The target is region 4 of sigma-70 from Mycoplasmatota, part of a bacterial factor that helps RNA polymerase recognize promoters. The site is a mostly helical surface with a short loop, and the binder is an antibody Fv.

Target sequence: MQNKKSLENLHRYSVLFEKYKNFLTQNQRQVFELYFYNDLSYAEVAEILATTRTNAYDTVKKAISKLEKLDEKMTN

Starting design: VH: QVQLVQSGAEVKKPGASVKVSCKAFGYTSTNYFTHWVRQAPGQGLEWVGLIYPGNGRTNYAQKFQGRVTMTRDTSISTAYMELSRLRSDDTAVYYCARQHVLFLGFDIWGQGTMVTVSS VL: DIQMTQSPSSVSASVGDRVTIACRASESVLVILNWYQQRPGKAPQLLIYAASNLASGVPSRFSGSGSGTDFTLTINSLQPEDFATYYCQQVFVTPRTFGGGTKLEIK

Every structure and binding outcome here comes from computation, and none has been measured. Binder residues carry H: for the heavy chain or L: for the light, target residues have no prefix, and numbering runs sequentially along each chain. Each step modifies the working design, meaning the best variant so far, and is compared with it.

If I introduce H:L104I and L:L30F, does binding go down? Prediction: Yes, it drops sharply.

In the starting design, H:L104 in CDR-H3 rests against Y37, while L:L30 in CDR-L1 lies on the helical residues S14 and V15. The variant has no reliable placement on the target. Altered branching or the bulkier ring could spoil the fit, but this step cannot separate them.

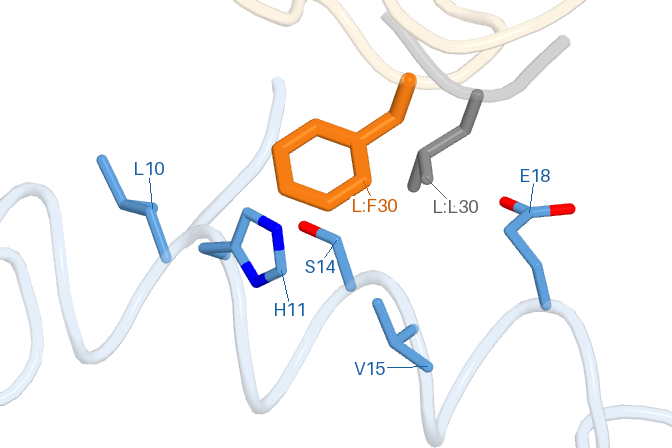
L:L30F near S14, V15 and E18, with the old side chain gray, the new one orange and target residues blue. In every panel, a dashed line is a polar contact in that particular model; a bond that most other predictions lack is treated as absent in the text.

After L:L30T and L:R96Q, does binding to the target weaken? Prediction: Yes, it goes down.

Threonine offers S14 and V15 less nonpolar surface than leucine. In CDR-L3, L:R96 donates a hydrogen bond to the Y37 backbone, which the shorter glutamine may not reach. Both explanations are inferences, since the modelled complex is uncertain.

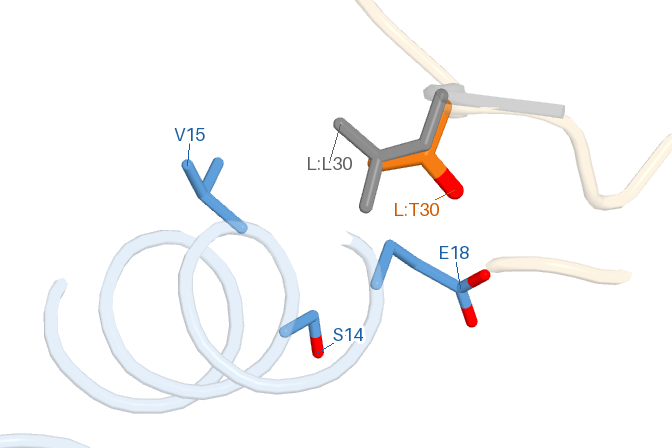
L:L30T, overlaid on the working design's pose, beside S14, V15 and E18.

Assuming a variant with H:Y52W and H:L102V were built, would it beat the working design? Prediction: Probably not; it would fall short.

H:Y52 in CDR-H2 sits against E44 and I48, and H:L102 in CDR-H3 against Q30 and L34. Tryptophan needs more room and valine has less reach, but no dependable structure emerges to show whether either matters.

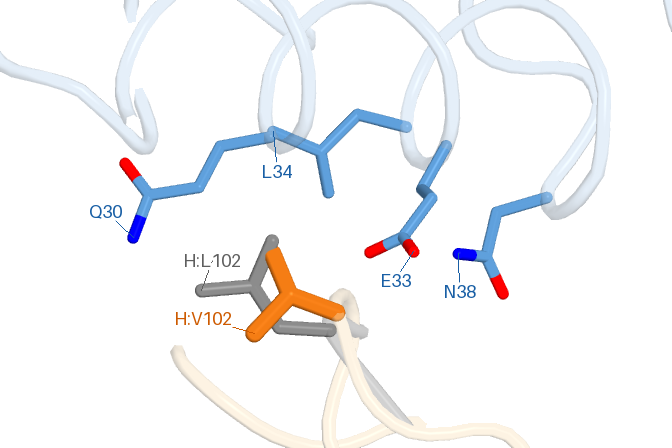
H:L102V with Q30, E33, L34 and N38.

So if I introduce H:L104I alone, does binding go down? Prediction: Yes, it drops.

Isoleucine is as hydrophobic as leucine but branches closer to the backbone, which may suit the Y37 contact less well in this setting. Where the variant sits is unclear. The drop is smaller than when L:L30F comes along, suggesting that the phenylalanine adds a cost.

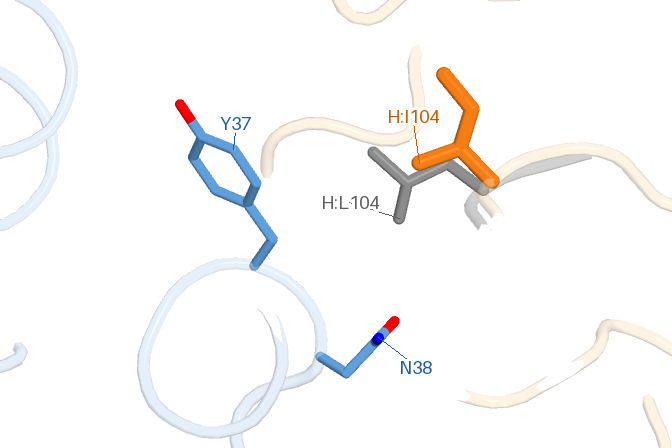
H:L104I beside Y37 and N38.

After L:V93Y and L:T94Y, does binding to the target weaken? Prediction: No, it goes up instead, by a wide margin.

In CDR-L3, L:V93 only grazes L10, and L:T94 has no consistent partner. Now L:Y93 reaches L7, while L:Y94 brushes Y37, N38 and D39. The rings plausibly cover surface that the small side chains leave open, though neither can take sole credit. Both join the working design.

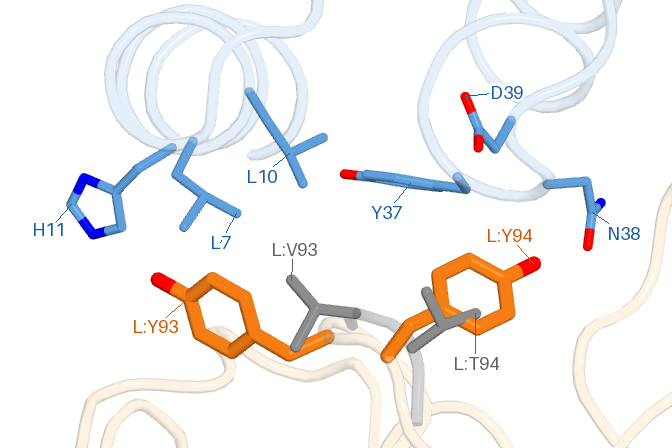
L:V93Y and L:T94Y with L7, L10, Y37, N38 and D39.

Assuming the H:Q99N variant were built, would it bind better than the working design? Prediction: Probably not; it would fall short.

This CDR-H3 position hydrogen-bonds to N38 with either amide. Elsewhere, however, H:Y52 loses its packing against I48, as does H:R57 against E44. Asparagine is one carbon shorter, so keeping the bond may require a shift that loosens CDR-H2.

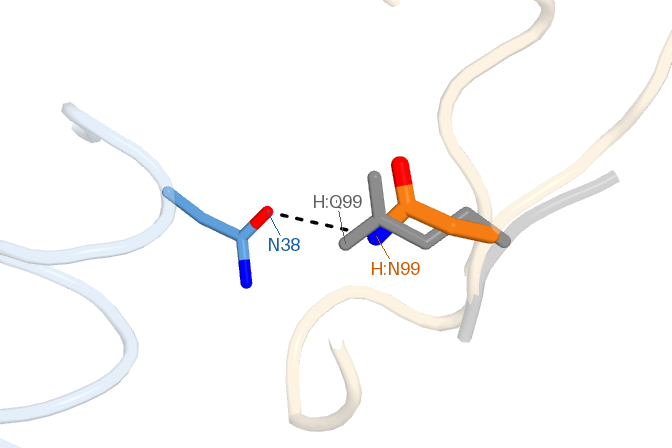
H:Q99N next to N38.

If I introduce H:R57L and L:L30I, does binding go down? Prediction: Yes, it drops steeply.

H:R57 in CDR-H2 forms a salt bridge with E44. Leucine still touches E44 but cannot pair with its charge, and H:N55 moves its hydrogen bond from E44 to E47. L:I30 keeps V15 and E18 while trading S14 for H11, and L:Y94 gains contact with D39 and a bond to the N38 backbone. Losing the polar hold on E44 is a likely cause, though it is not isolated.

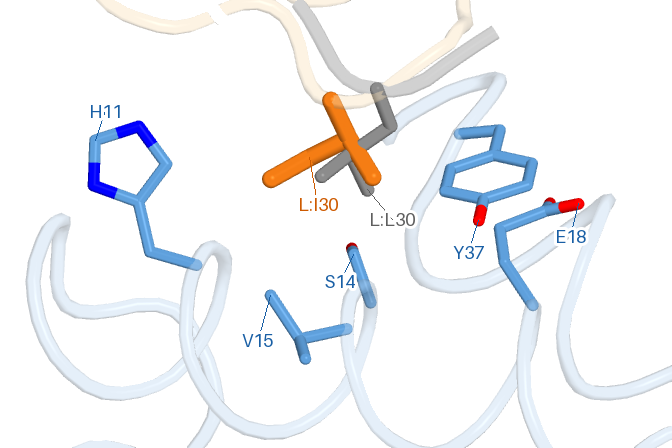
L:L30I among H11, S14, V15 and E18.

After L:I32L, does binding to the target weaken? Prediction: No, it goes up instead.

This CDR-L1 residue leans on Y37 before and after, so the contacts alone do not explain the gain. Leucine, branching farther from the backbone, may fit the ring more comfortably. The substitution is carried forward.

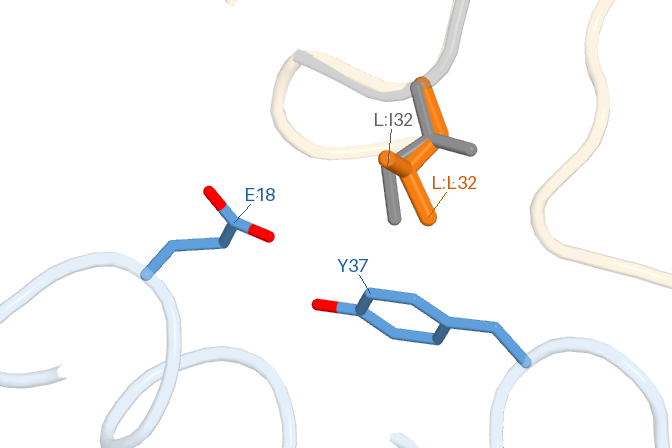
L:I32L with E18 and Y37.

Assuming a variant with H:Q99N and L:Y93I were built, would it beat the working design? Prediction: Probably not; it would bind less well.

This time H:N99 loses the hydrogen bond and only skims N38. L:Y93 lies across L7 and L10, whereas isoleucine hardly reaches L10. A new salt bridge between H:R57 and D39 apparently does not make up for these losses.

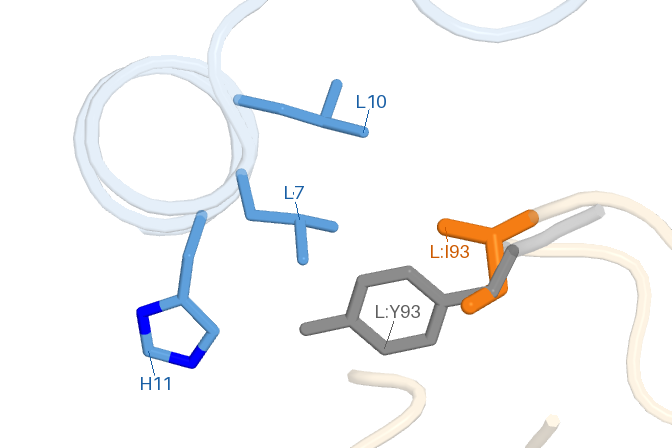
L:Y93I near L7, L10 and H11.

So if I introduce L:L30N and L:L32V, does binding go down? Prediction: Yes, it drops a long way.

These leucines cover S14, V15 and E18 from position 30 and Y37 from position 32. A polar asparagine and a shorter valine would thin the nonpolar face of CDR-L1, although the variant's contacts are too uncertain to confirm this.

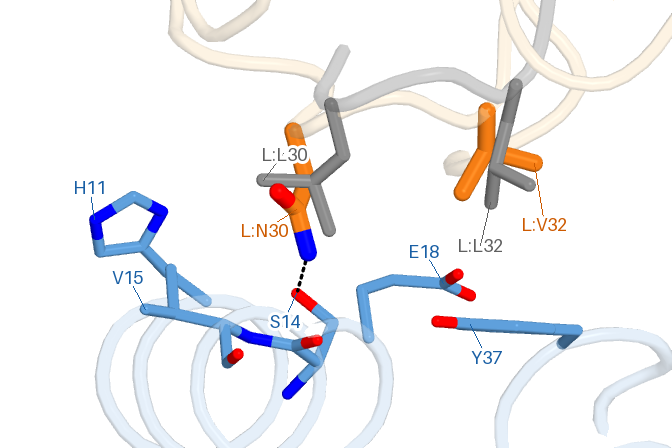
L:L30N and L:L32V with S14, V15, E18 and Y37.

After H:R57V and L:F92A, does binding to the target weaken? Prediction: Yes, it goes down sharply.

H:R57 pairs with E44 and hydrogen-bonds to the D39 backbone, and valine's side chain can do neither. L:F92 in CDR-L3 nestles among L10, H11, S14 and Y37, a space alanine is too small to fill. No convincing complex forms in the model, and either loss could be responsible.

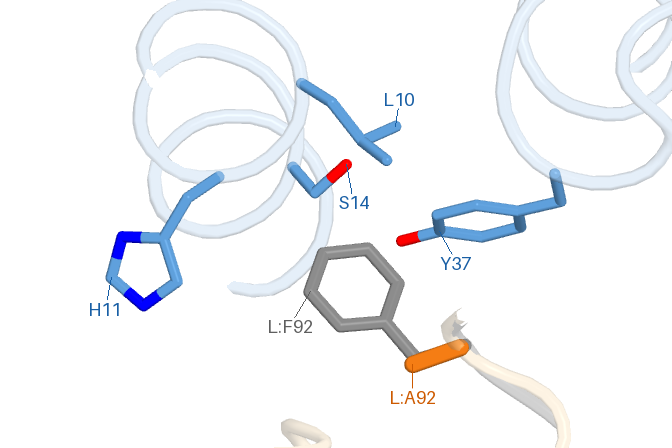
L:F92A, overlaid on the working design's pose, among L10, H11, S14 and Y37.

Assuming a variant with H:L102H and L:L32V were built, would it bind better than the working design? Prediction: Probably not; it would fall short.

The partners stay the same: Q30 and L34 for H:H102, and Y37 for L:V32. The cost may lie in the quality of contact, with a polar ring against hydrophobic L34 and a smaller side chain against Y37.

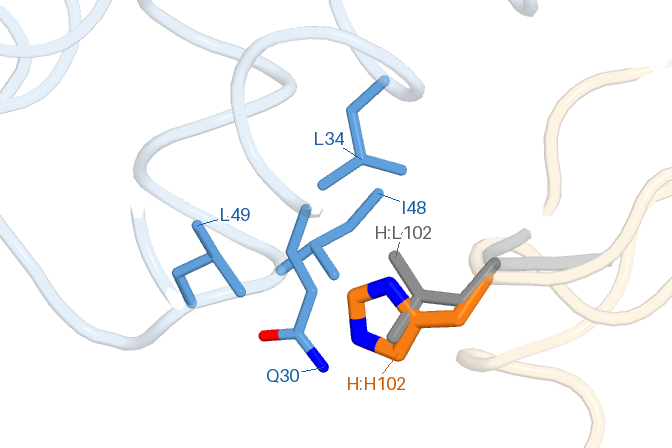
H:L102H with Q30, L34, I48 and L49.

If I introduce H:F33I and H:L104I, does binding go down? Prediction: No, it holds roughly steady.

In CDR-H1, H:I33 keeps the phenylalanine's contact with N38 but gives up L40, and H:I104 lets go of Y37. Meanwhile H:Y52 picks up L40 and a hydrogen bond to the N38 backbone, and H:N55 takes over packing against E44 from H:R57. This rearrangement may offset the losses, so the cost of H:L104I seems to depend on context. Neither substitution is kept.

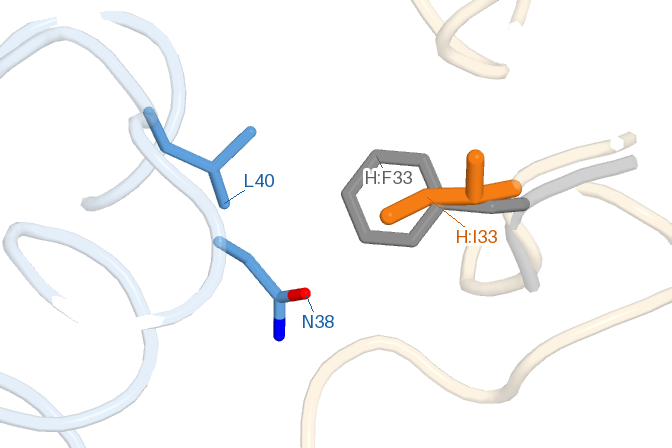
H:F33I beside N38 and L40.

After H:R57V and L:Y93K, does binding to the target weaken? Prediction: Yes, it goes down a great deal.

Valine again removes the group that engages E44 and the D39 backbone, while lysine brings a charge to where tyrosine covers hydrophobic L7 and L10. Both look like poor chemical matches, but the variant cannot be placed with confidence.

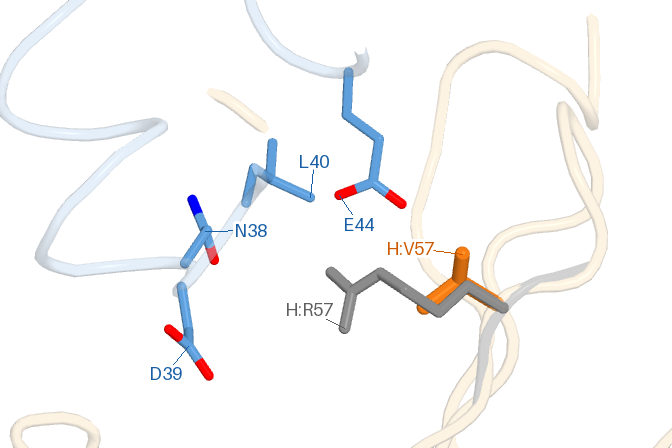
H:R57V, overlaid on the working design's pose, near N38, D39, L40 and E44.

Assuming a variant with H:L102F and L:Y94F were built, would it beat the working design? Prediction: Most likely, yes.

H:F102 keeps Q30 and L34 and extends to L49. L:Y94, which by now rests on N38 and D39 and bonds to the N38 backbone, loses its hydroxyl, leaving a ring in light contact with Y37, N38 and D39. Wider hydrophobic coverage by H:F102 is a plausible reason for the gain, but the two substitutions are not tested apart. Both are carried forward.

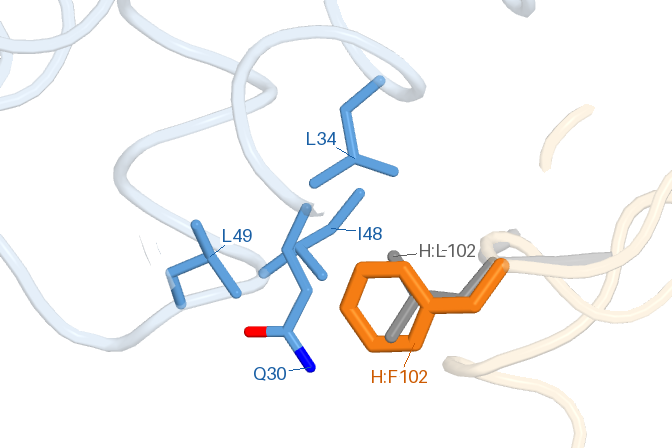
H:L102F with Q30, L34, I48 and L49.

So if I introduce H:G54K, does binding go down? Prediction: No, it stays about level.

H:G54 in CDR-H2 makes no lasting contact, whereas lysine reaches E47 and forms a salt bridge. At the edge of a site, such a pair may only repay the cost of shedding water and ordering a flexible side chain. The working design keeps its glycine.

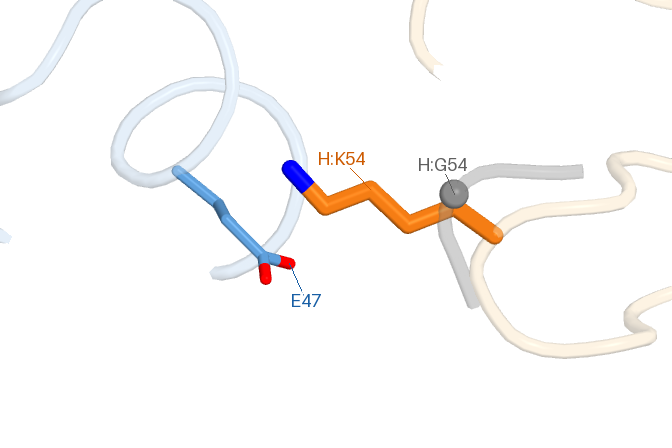
H:G54K next to E47.

After L:F94N, does binding to the target weaken? Prediction: Yes, it goes down sharply.

L:F94 only brushes Y37, N38 and D39, and asparagine keeps no steady contact. Such light contacts do not account for so large a drop. The ring may shield this part of the interface from water or help shape CDR-L3.

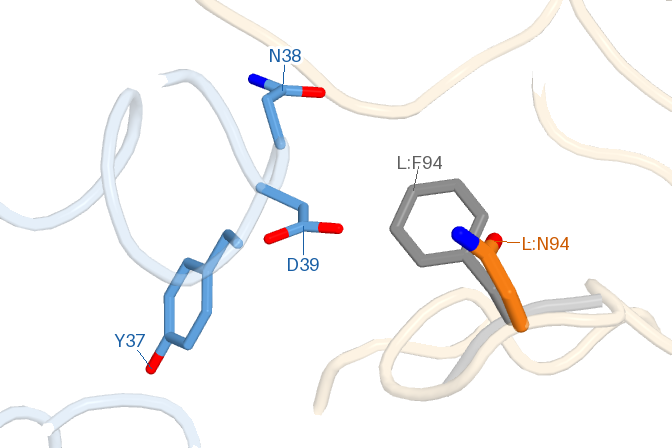
L:F94N near Y37, N38 and D39.

The best design of the series differs from the start by H:L102F, L:I32L, L:V93Y and L:T94F. It is predicted to bind far better, and its interface is modelled with confidence.

Final design: VH: QVQLVQSGAEVKKPGASVKVSCKAFGYTSTNYFTHWVRQAPGQGLEWVGLIYPGNGRTNYAQKFQGRVTMTRDTSISTAYMELSRLRSDDTAVYYCARQHVFFLGFDIWGQGTMVTVSS VL: DIQMTQSPSSVSASVGDRVTIACRASESVLVLLNWYQQRPGKAPQLLIYAASNLASGVPSRFSGSGSGTDFTLTINSLQPEDFATYYCQQVFYFPRTFGGGTKLEIK

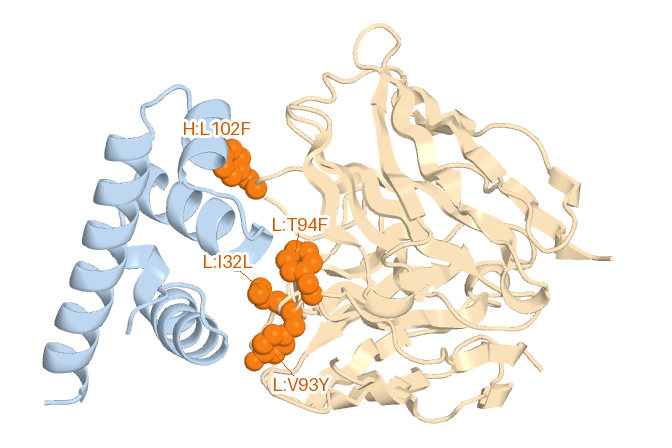
The final complex, with the target pale blue, the binder pale orange and side chains that differ from the start as orange spheres.

For this target, the predictions favor broad nonpolar contact around a few well-placed polar bonds. On the light chain, that means aromatic rings in CDR-L3: L:F92 among L10, H11, S14 and Y37, L:Y93 over L7 and L10, and L:F94 near the target's loop. Leucine is preferred at L:30, against V15 and its neighbors, and at L:32 and H:104, against Y37. H:102 suits a large hydrophobic side chain reaching L34 and L49, while H:V101 and H:Y52 cover I48.

The favored polar partners are glutamine at H:99 for N38, arginine at H:57 for E44 and the D39 backbone, and arginine at L:96 for the Y37 backbone. Every variant lacking H:R57 is predicted to be far worse, though each also carries another substitution.

The predictions argue against shortening H:Q99 or replacing the L:94 ring with a small amide. Less directly, through paired substitutions, they also discourage shrinking the hydrophobic contact residues, making them polar, or putting a bulky ring at L:30. An extra salt bridge to E47 brings no clear computed benefit.